Q: How can a nanobody grip a helical surface where greasy side chains lie among charged ones? The target is a MarR family transcriptional regulator from Eubacteriales.

Target sequence: MKNIGKMIHVIDVKLKRKIDRLADEYNLTLIQFIAMEHIFIASKKGDVFQRDLEAALDVRRSTISNVLGILENKGYIRRESVVCDARLKKLVLTSAGESTFIEFEQRLAQDEAQDFQVFTDDEMETLLRLLKRLSETIK

Starting nanobody: QVQLQESGGGLVQAGGSLRLSCAASGSKISNAIMGWYRQAPGKQREFVAISLPRGDFYAGSVKGRFTISRDNAKNTVYLQMNSLEPEDTAVYYCNVLLASDDYWGQGTQVTVSA

In silico complex, binder last:
Amino acid sequence: MKNIGKMIHVIDVKLKRKIDRLADEYNLTLIQFIAMEHIFIASKKGDVFQRDLEAALDVRRSTISNVLGILENKGYIRRESVVCDARLKKLVLTSAGESTFIEFEQRLAQDEAQDFQVFTDDEMETLLRLLKRLSETIK
Amino acid sequence: QVQLQESGGGLVQAGGSLRLSCAASGSKISNAIMGWYRQAPGKQREFVAISLPRGDFYAGSVKGRFTISRDNAKNTVYLQMNSLEPEDTAVYYCNVLLASDDYWGQGTQVTVSA
């Protein structure tokens, strides 16, 4: 068994670099796009608050406050009062934020489709199954 | 312009399975963000599943039982629903998100009897 962990790490680094370069085209950092993704997904399930992102991204409060401030200044998120407590502010993607995020995800999908053309459909399905099994086993 | 047509709904006993299909026409949706939502009578439309490049995400109530997938050759997205419960009874809607536009199907009825 040769260096599976190292191979995964090298691939992860390469993929992250590509995502960073794509994010740069939108004048955003990777963590800023990840925050937008969490707001997008979590808003489907209910109201999203800053503490939810602190937990999900496992980052300091000061780090997430800075990320959200930048996104708010760019007009990609806004804060809205919650009906049951007007002092609570939920995070919402603006129309501009949502459009930017969706475009980014579409370009990411295109880029990943190009990278994975080396596999047949059957090979890709097998790879995903094996990676999922490994992921669920490792603590 | 994208048009969406859901199919595969129907009546099923609790514990059963159904596979919903959403065929797209007018444009290829291979890179779109795709999702499934549902609406029970008297309730608001609620999220079921969504597929993004970085992964698939599910509502807590369906996680482990439902699986979203797509077939780019057929320009179609699927929702495999296993271990169905009466609480899953609803009209199920397909959703396709493009950067500037949000497309919805007309819905397909799923009814789960006890």

A: It has to cover the hydrophobic patches without stranding the charges beside them. The structures and changes in binding discussed here all come from computation, with no measurement to confirm them. Numbering is sequential along each chain, not by an antibody scheme.

Q: What does Asn31Gln/Ile50Val/Pro53Asp do to the binder?

A: It is predicted to impair binding severely. In the starting design, Asn31 in CDR1 rests on the target's Ala109 and Gln110, while in CDR2 Ile50 meets Phe40 and Pro53 meets Glu105 and Ala109. The candidate has no reliable pose, but an aspartate beside Glu105 may be repelled.

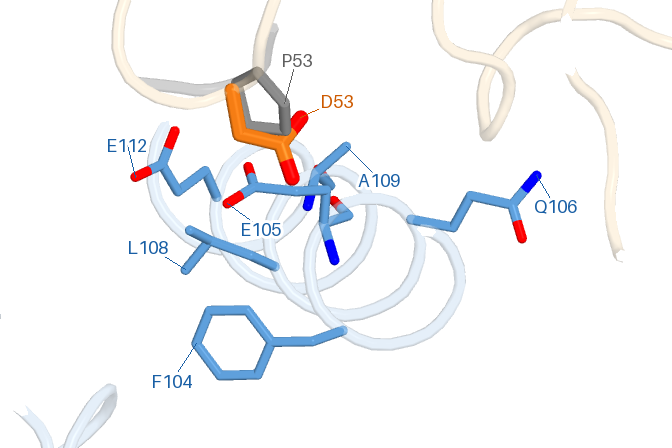
Pro53Asp, overlaid on the parent pose near Glu105 and Ala109, with the old side chain gray, the new one orange and target residues blue. The close-ups each come from a single predicted structure, whose polar contacts are dashed; the text follows the consensus of the predictions, so the two can differ.

Q: And Asn31Gly/Leu97Ile/Leu98Gly?

A: These swaps are predicted to impair binding. In CDR3, Ile97 keeps leucine's contacts with the target's Phe40 and Ile102, and position 98 remains marginal. Gly31 only grazes Gln106 and Ala109, so lost packing or floppier loops may be the cost.

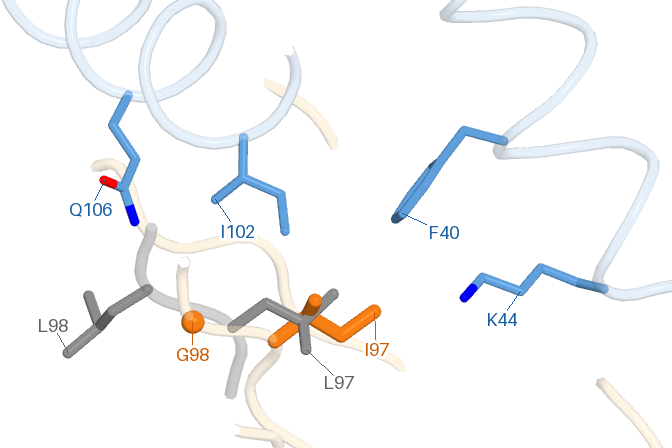
Leu97Ile and Leu98Gly with target Phe40, Ile102 and Gln106.

Q: How does Asn31Ser/Leu97Phe/Ala99Trp fare?

A: A large impairment of binding is predicted. Trp99 leaves alanine's partner, the target's Glu103, for Gln106 and Gln110, and both new aromatic residues make backbone hydrogen bonds to Gln106. But Phe97 loses Phe40 and Ser31 hardly reaches the target, suggesting that the bulkier CDR3 seats differently.

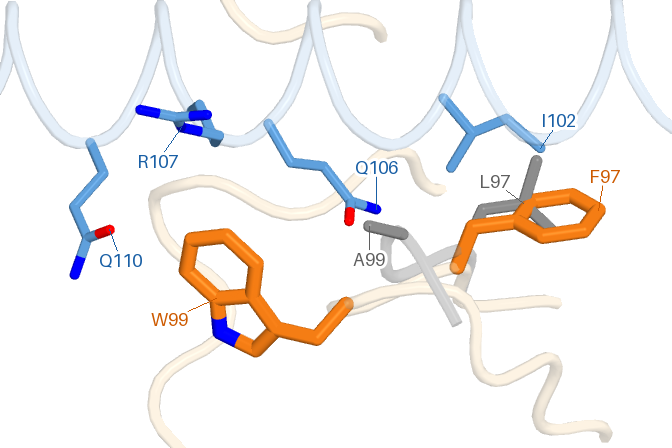
Ala99Trp and Leu97Phe near target Ile102, Gln106 and Gln110, with the parent overlaid on the new pose.

Q: What about Ala32Leu/Arg54Ala/Leu98Glu?

A: This is predicted to impair binding greatly. No dependable pose emerges. Binder residues 32 and 98 only brush the target in the parent sequence, whereas Arg54 in CDR2 forms a salt bridge with Glu37 and lies against Leu108. Alanine is too short for either role, which may contribute.

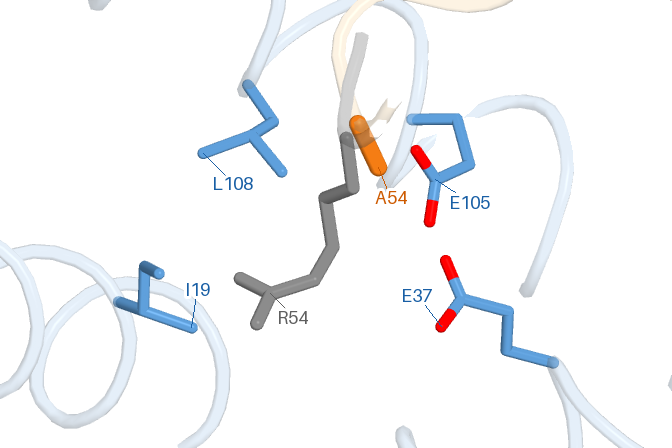
Arg54Ala, overlaid on the parent pose near target Glu37 and Leu108.

Q: What follows from Arg54Tyr/Phe57Tyr/Ala99Gly?

A: Here the swaps are predicted to impair binding sharply. They remove the charge that pairs with the target's Glu37, add a hydroxyl to the CDR2 ring resting on Ile41, and delete the methyl group touching Glu103. With the pose uncertain, no single swap can be blamed.

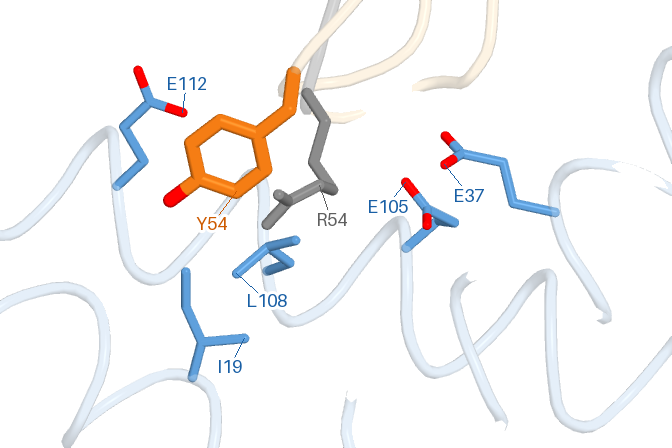
Arg54Tyr with target Ile19, Glu37 and Leu108.

Q: And Ile33Met/Leu97Gln/Leu98Thr?

A: Binding is predicted to stay about the same. Met33 in CDR1 covers the target's Ile102 and Glu105 as isoleucine does, and Thr98 remains peripheral. Gln97 keeps Phe40 and Ile102 and adds a hydrogen bond to Glu98. Elsewhere Arg54 loses its salt bridge to Glu37, so gains and losses may cancel.

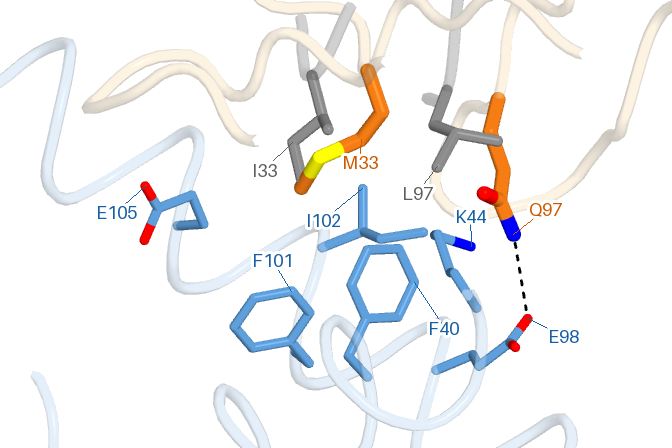
Ile33Met and Leu97Gln with target Phe40, Glu98, Ile102 and Glu105.

Q: What does Leu97Arg do?

A: It is predicted to impair binding. Arginine forms a salt bridge with the target's Glu98 and still touches Ile102, but gives up Phe40. CDR2 changes too: Leu52 leaves Glu105, and Arg54 trades Glu37 for Glu112. In this setting, the new charge pairs apparently fail to repay those losses.

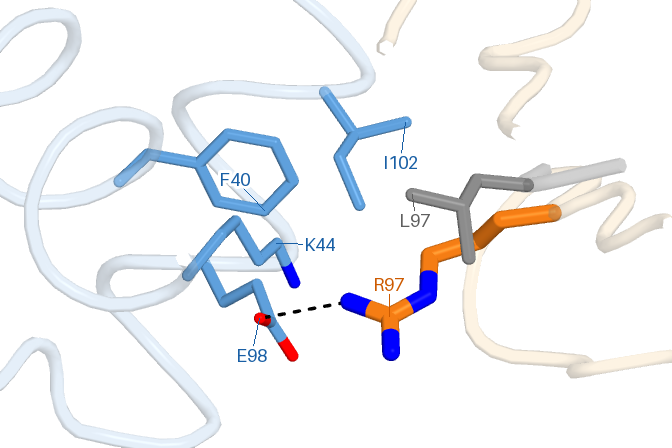
Leu97Arg with target Phe40, Lys44, Glu98 and Ile102.

Q: And Leu52Glu?

A: That swap is predicted to impair binding drastically. Leu52 in CDR2 nestles against the target's Ile41, Phe101 and Glu105. Glutamate would bury a negative charge among hydrophobic groups and next to another acid, which probably explains why no convincing pose is found.

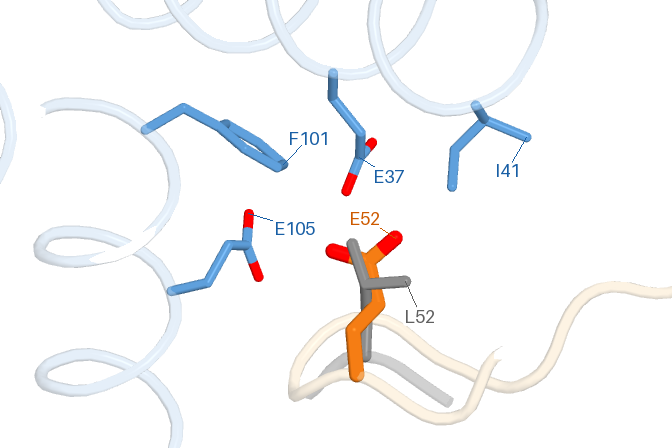
Leu52Glu, overlaid on the parent pose among target Glu37, Ile41, Phe101 and Glu105.

Q: What happens with Ser30Pro/Pro53Val/Arg54Tyr?

A: The candidate is predicted to improve binding, and it becomes the parent sequence. Val53 keeps the target's Glu105 and Ala109, adds Leu108, and makes a backbone hydrogen bond to Glu105, plausibly using the amide hydrogen that proline lacks. Tyr54 gives up the Glu37 salt bridge but spans hydrophobic Ile19 and Leu108, while Leu52 shifts from Phe101 to Glu37. Position 30 in CDR1 has no stable contact before or after. Arg54Tyr also appears in an earlier, much poorer candidate, so its companions evidently matter.

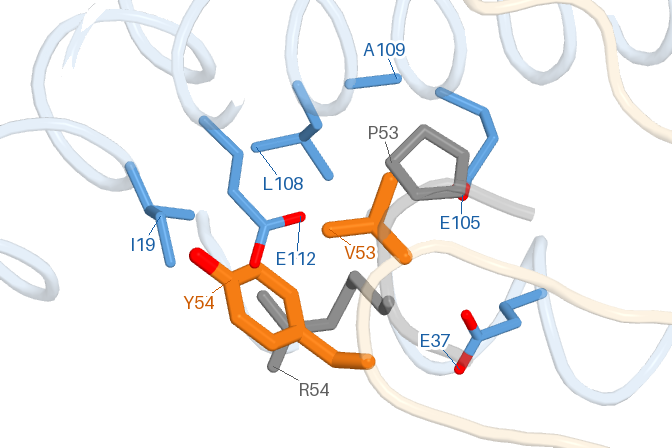
Pro53Val and Arg54Tyr with target Ile19, Glu105, Leu108 and Ala109.

Q: From that parent, what about Val53Asp/Phe57Tyr/Leu98Arg?

A: The prediction is that they impair binding heavily. No trustworthy pose results. Phe57 on the target's Ile41 and peripheral Leu98 both change, but aspartate at 53 is again a suspect, since it puts an acid where valine fits against Glu105, Leu108 and Ala109.

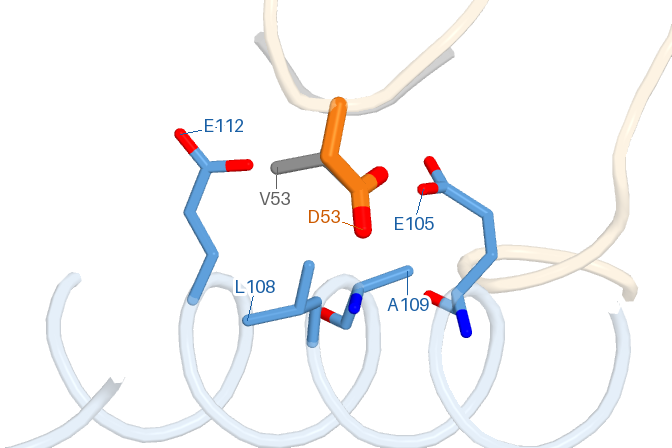
Val53Asp, overlaid on the parent pose near target Glu105, Leu108 and Ala109.

Q: And Gly55Arg/Phe57Tyr/Leu97Arg?

A: Together they are predicted to improve binding, and all three carry forward. Gly55 in CDR2 has no lasting contact, whereas Arg55 forms a salt bridge with the target's Glu37. Tyr57 keeps Ile41, adds His38 and hydrogen-bonds to Glu37 as well. Arg97 exchanges Phe40 for Ile102 and a salt bridge to Glu98. Leu97Arg alone is unfavorable in the starting design, so it may be acceptable here because Glu37 now has other partners.

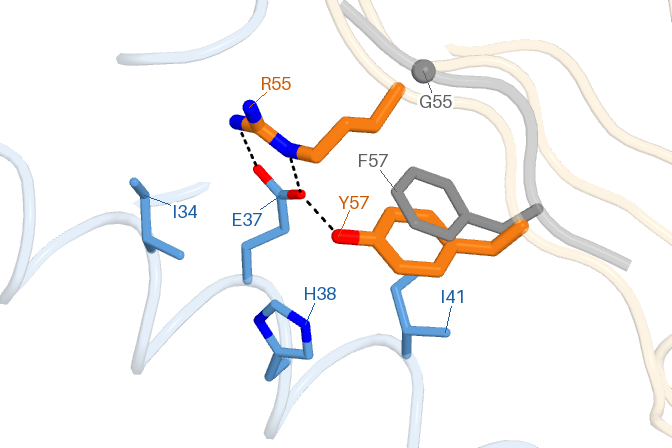
Phe57Tyr and Gly55Arg with target Glu37, His38 and Ile41.

Q: What comes of Pro30Ser/Asn31Thr/Arg55Gly?

A: This set is predicted to impair binding. Ser30 loses proline's faint touch on the target's Ala109. Thr31 lies on Ala109 and Gln110 but lacks asparagine's hydrogen bond to the Gln110 backbone. Gly55 forfeits the Glu37 salt bridge, and Tyr57 lets go of Glu37 too, suggesting that Arg55 helps hold it there.

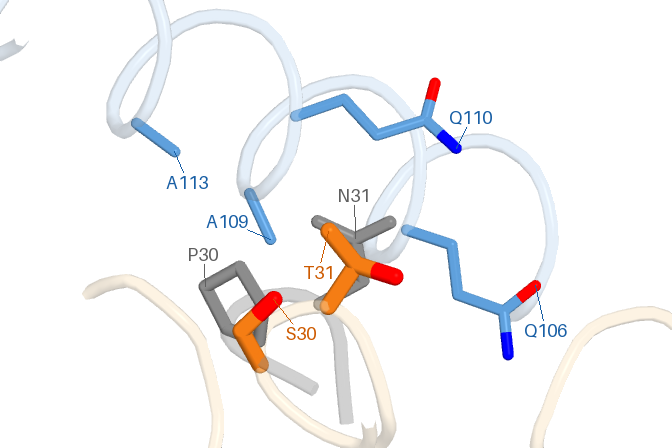
Asn31Thr and Pro30Ser with target Gln106, Ala109 and Gln110.

Q: How about Tyr54Phe/Tyr58Arg/Arg97Lys?

A: These too are predicted to impair binding. Phe54 preserves the contacts with the target's Ile19 and Leu108, but Arg58 in CDR2 loses tyrosine's backbone hydrogen bond to Lys45. Lys97 reaches Phe40 and Ile102, yet misses Glu98 and sits near Lys44. Positive charges approaching these lysines without an acidic partner may be the problem.

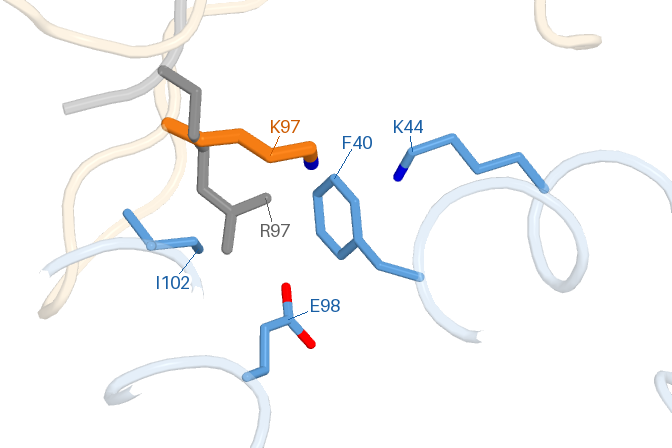
Arg97Lys with target Phe40, Lys44, Glu98 and Ile102.

Q: And Ile50Met/Tyr54Val/Arg55His?

A: They are predicted to impair binding by a wide margin. Met50 keeps the target's Ile41 and adds Phe40, but Val54 falls short of Ile19 and Leu108, and His55 merely skims Glu37. The framework's Tyr37 also loses its hydrogen bond to Lys44. The shorter side chains at 54 and 55 probably remove two anchors at once.

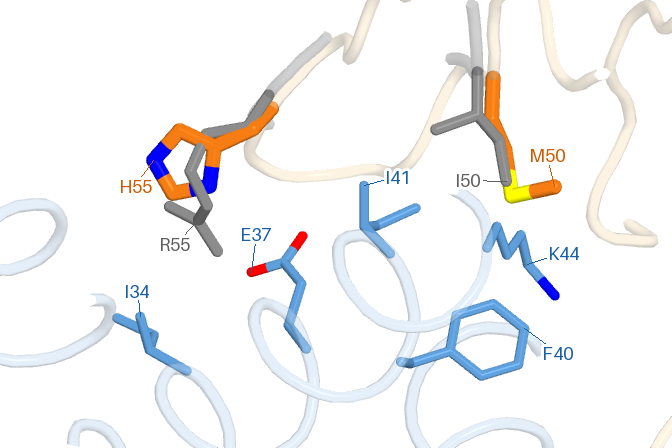
Ile50Met and Arg55His with target Glu37, Phe40 and Ile41.

Q: What does Asn31His/Leu52Asn/Arg97Phe give?

A: It is predicted to impair binding profoundly. The pose is unresolved. In the parent sequence, Asn31 bonds to the target's Gln110 backbone, Leu52 lies between Glu37 and Glu105, and Arg97 pairs with Glu98. Phenylalanine cannot make that salt bridge, and a polar residue at 52 may again be unwelcome.

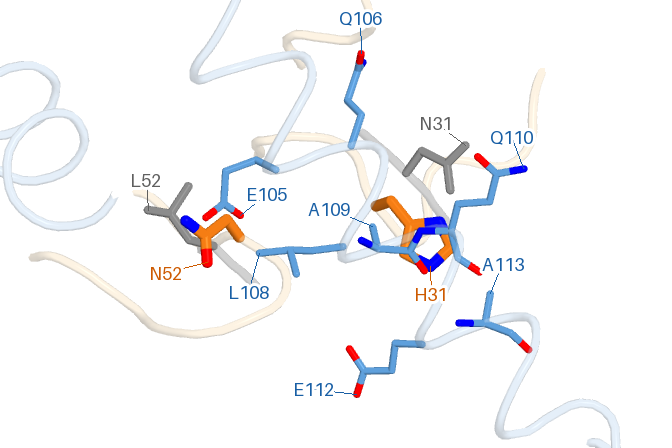
Asn31His and Leu52Asn, overlaid on the parent pose near target Glu105, Ala109 and Gln110.

Q: And Lys28Arg?

A: Predicted binding is essentially unchanged, and the parent sequence stays. This CDR1 position keeps its charge, and neither side chain engages the target consistently.

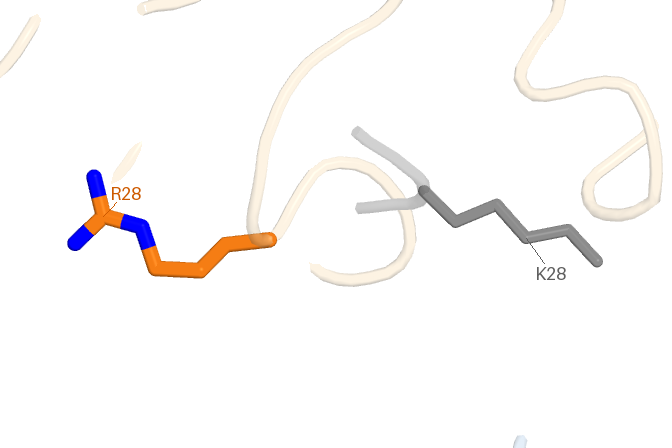
Lys28Arg, with the parent overlaid on the new pose and no target residue close enough to draw.

Q: What about Asn31Thr?

A: It is predicted to improve binding and is kept. Threonine gives up asparagine's contacts with the target's Gln106 and Gln110, including the hydrogen bond, and makes no persistent ones itself. Instead, the binder's Pro30 settles on Ala109 and Gln110, and Ala32 on Glu105, so the gain may come from reseating CDR1. The earlier candidate with this swap lacks Pro30 and Arg55, which could explain its poorer showing.

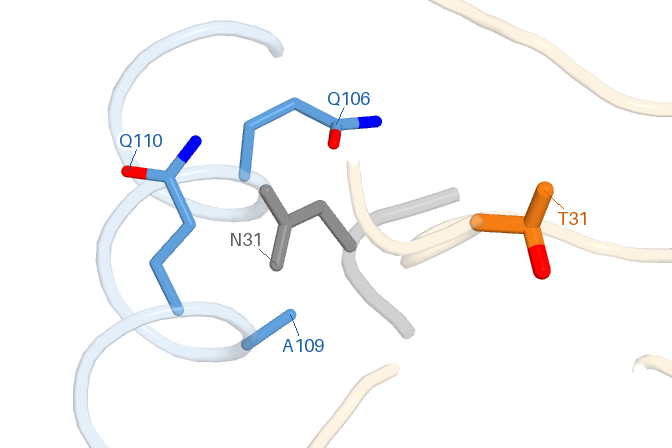
Asn31Thr with target Gln106, Ala109 and Gln110.

Q: Which design comes out best overall?

A: That last candidate, which differs from the start by Ser30Pro/Asn31Thr/Pro53Val/Arg54Tyr/Gly55Arg/Phe57Tyr/Leu97Arg. It is predicted to improve binding greatly over the start, with a confidently modelled interface.

Final nanobody: QVQLQESGGGLVQAGGSLRLSCAASGSKIPTAIMGWYRQAPGKQREFVAISLVYRDYYAGSVKGRFTISRDNAKNTVYLQMNSLEPEDTAVYYCNVRLASDDYWGQGTQVTVSA

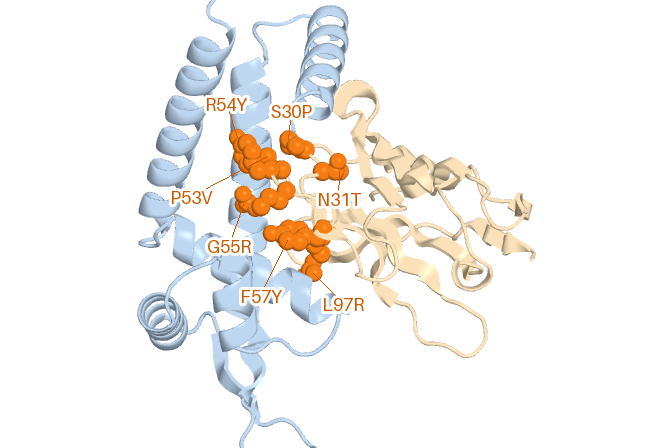
The whole final complex, with the target pale blue, the binder pale orange and side chains that differ from the start as orange spheres.

Q: So what does this target want from a binder?

A: The predictions favor an interface centered on CDR2, with leucine at 52, valine at 53 bonding through its backbone to the target's Glu105, and an aromatic ring at 54 over Ile19 and Leu108. They favor Arg55 and Tyr57 converging on Glu37, although most of these preferences rest on combined swaps.

Around that core, the binder's Tyr37, Phe47, Ile50 and Tyr58 meet the target's Ile41, Lys44 and Lys45, and Ile33 covers Ile102. Threonine suits 31, apparently by letting its neighbors pack. Arg97 pairs with Glu98, but lies near Lys44 and seems to depend on its setting.

The predictions argue against a charged or polar residue at 52, aspartate at 53, short side chains at 54 or 55, and phenylalanine at 97. They also caution against counting on a new salt bridge when it disturbs contacts elsewhere.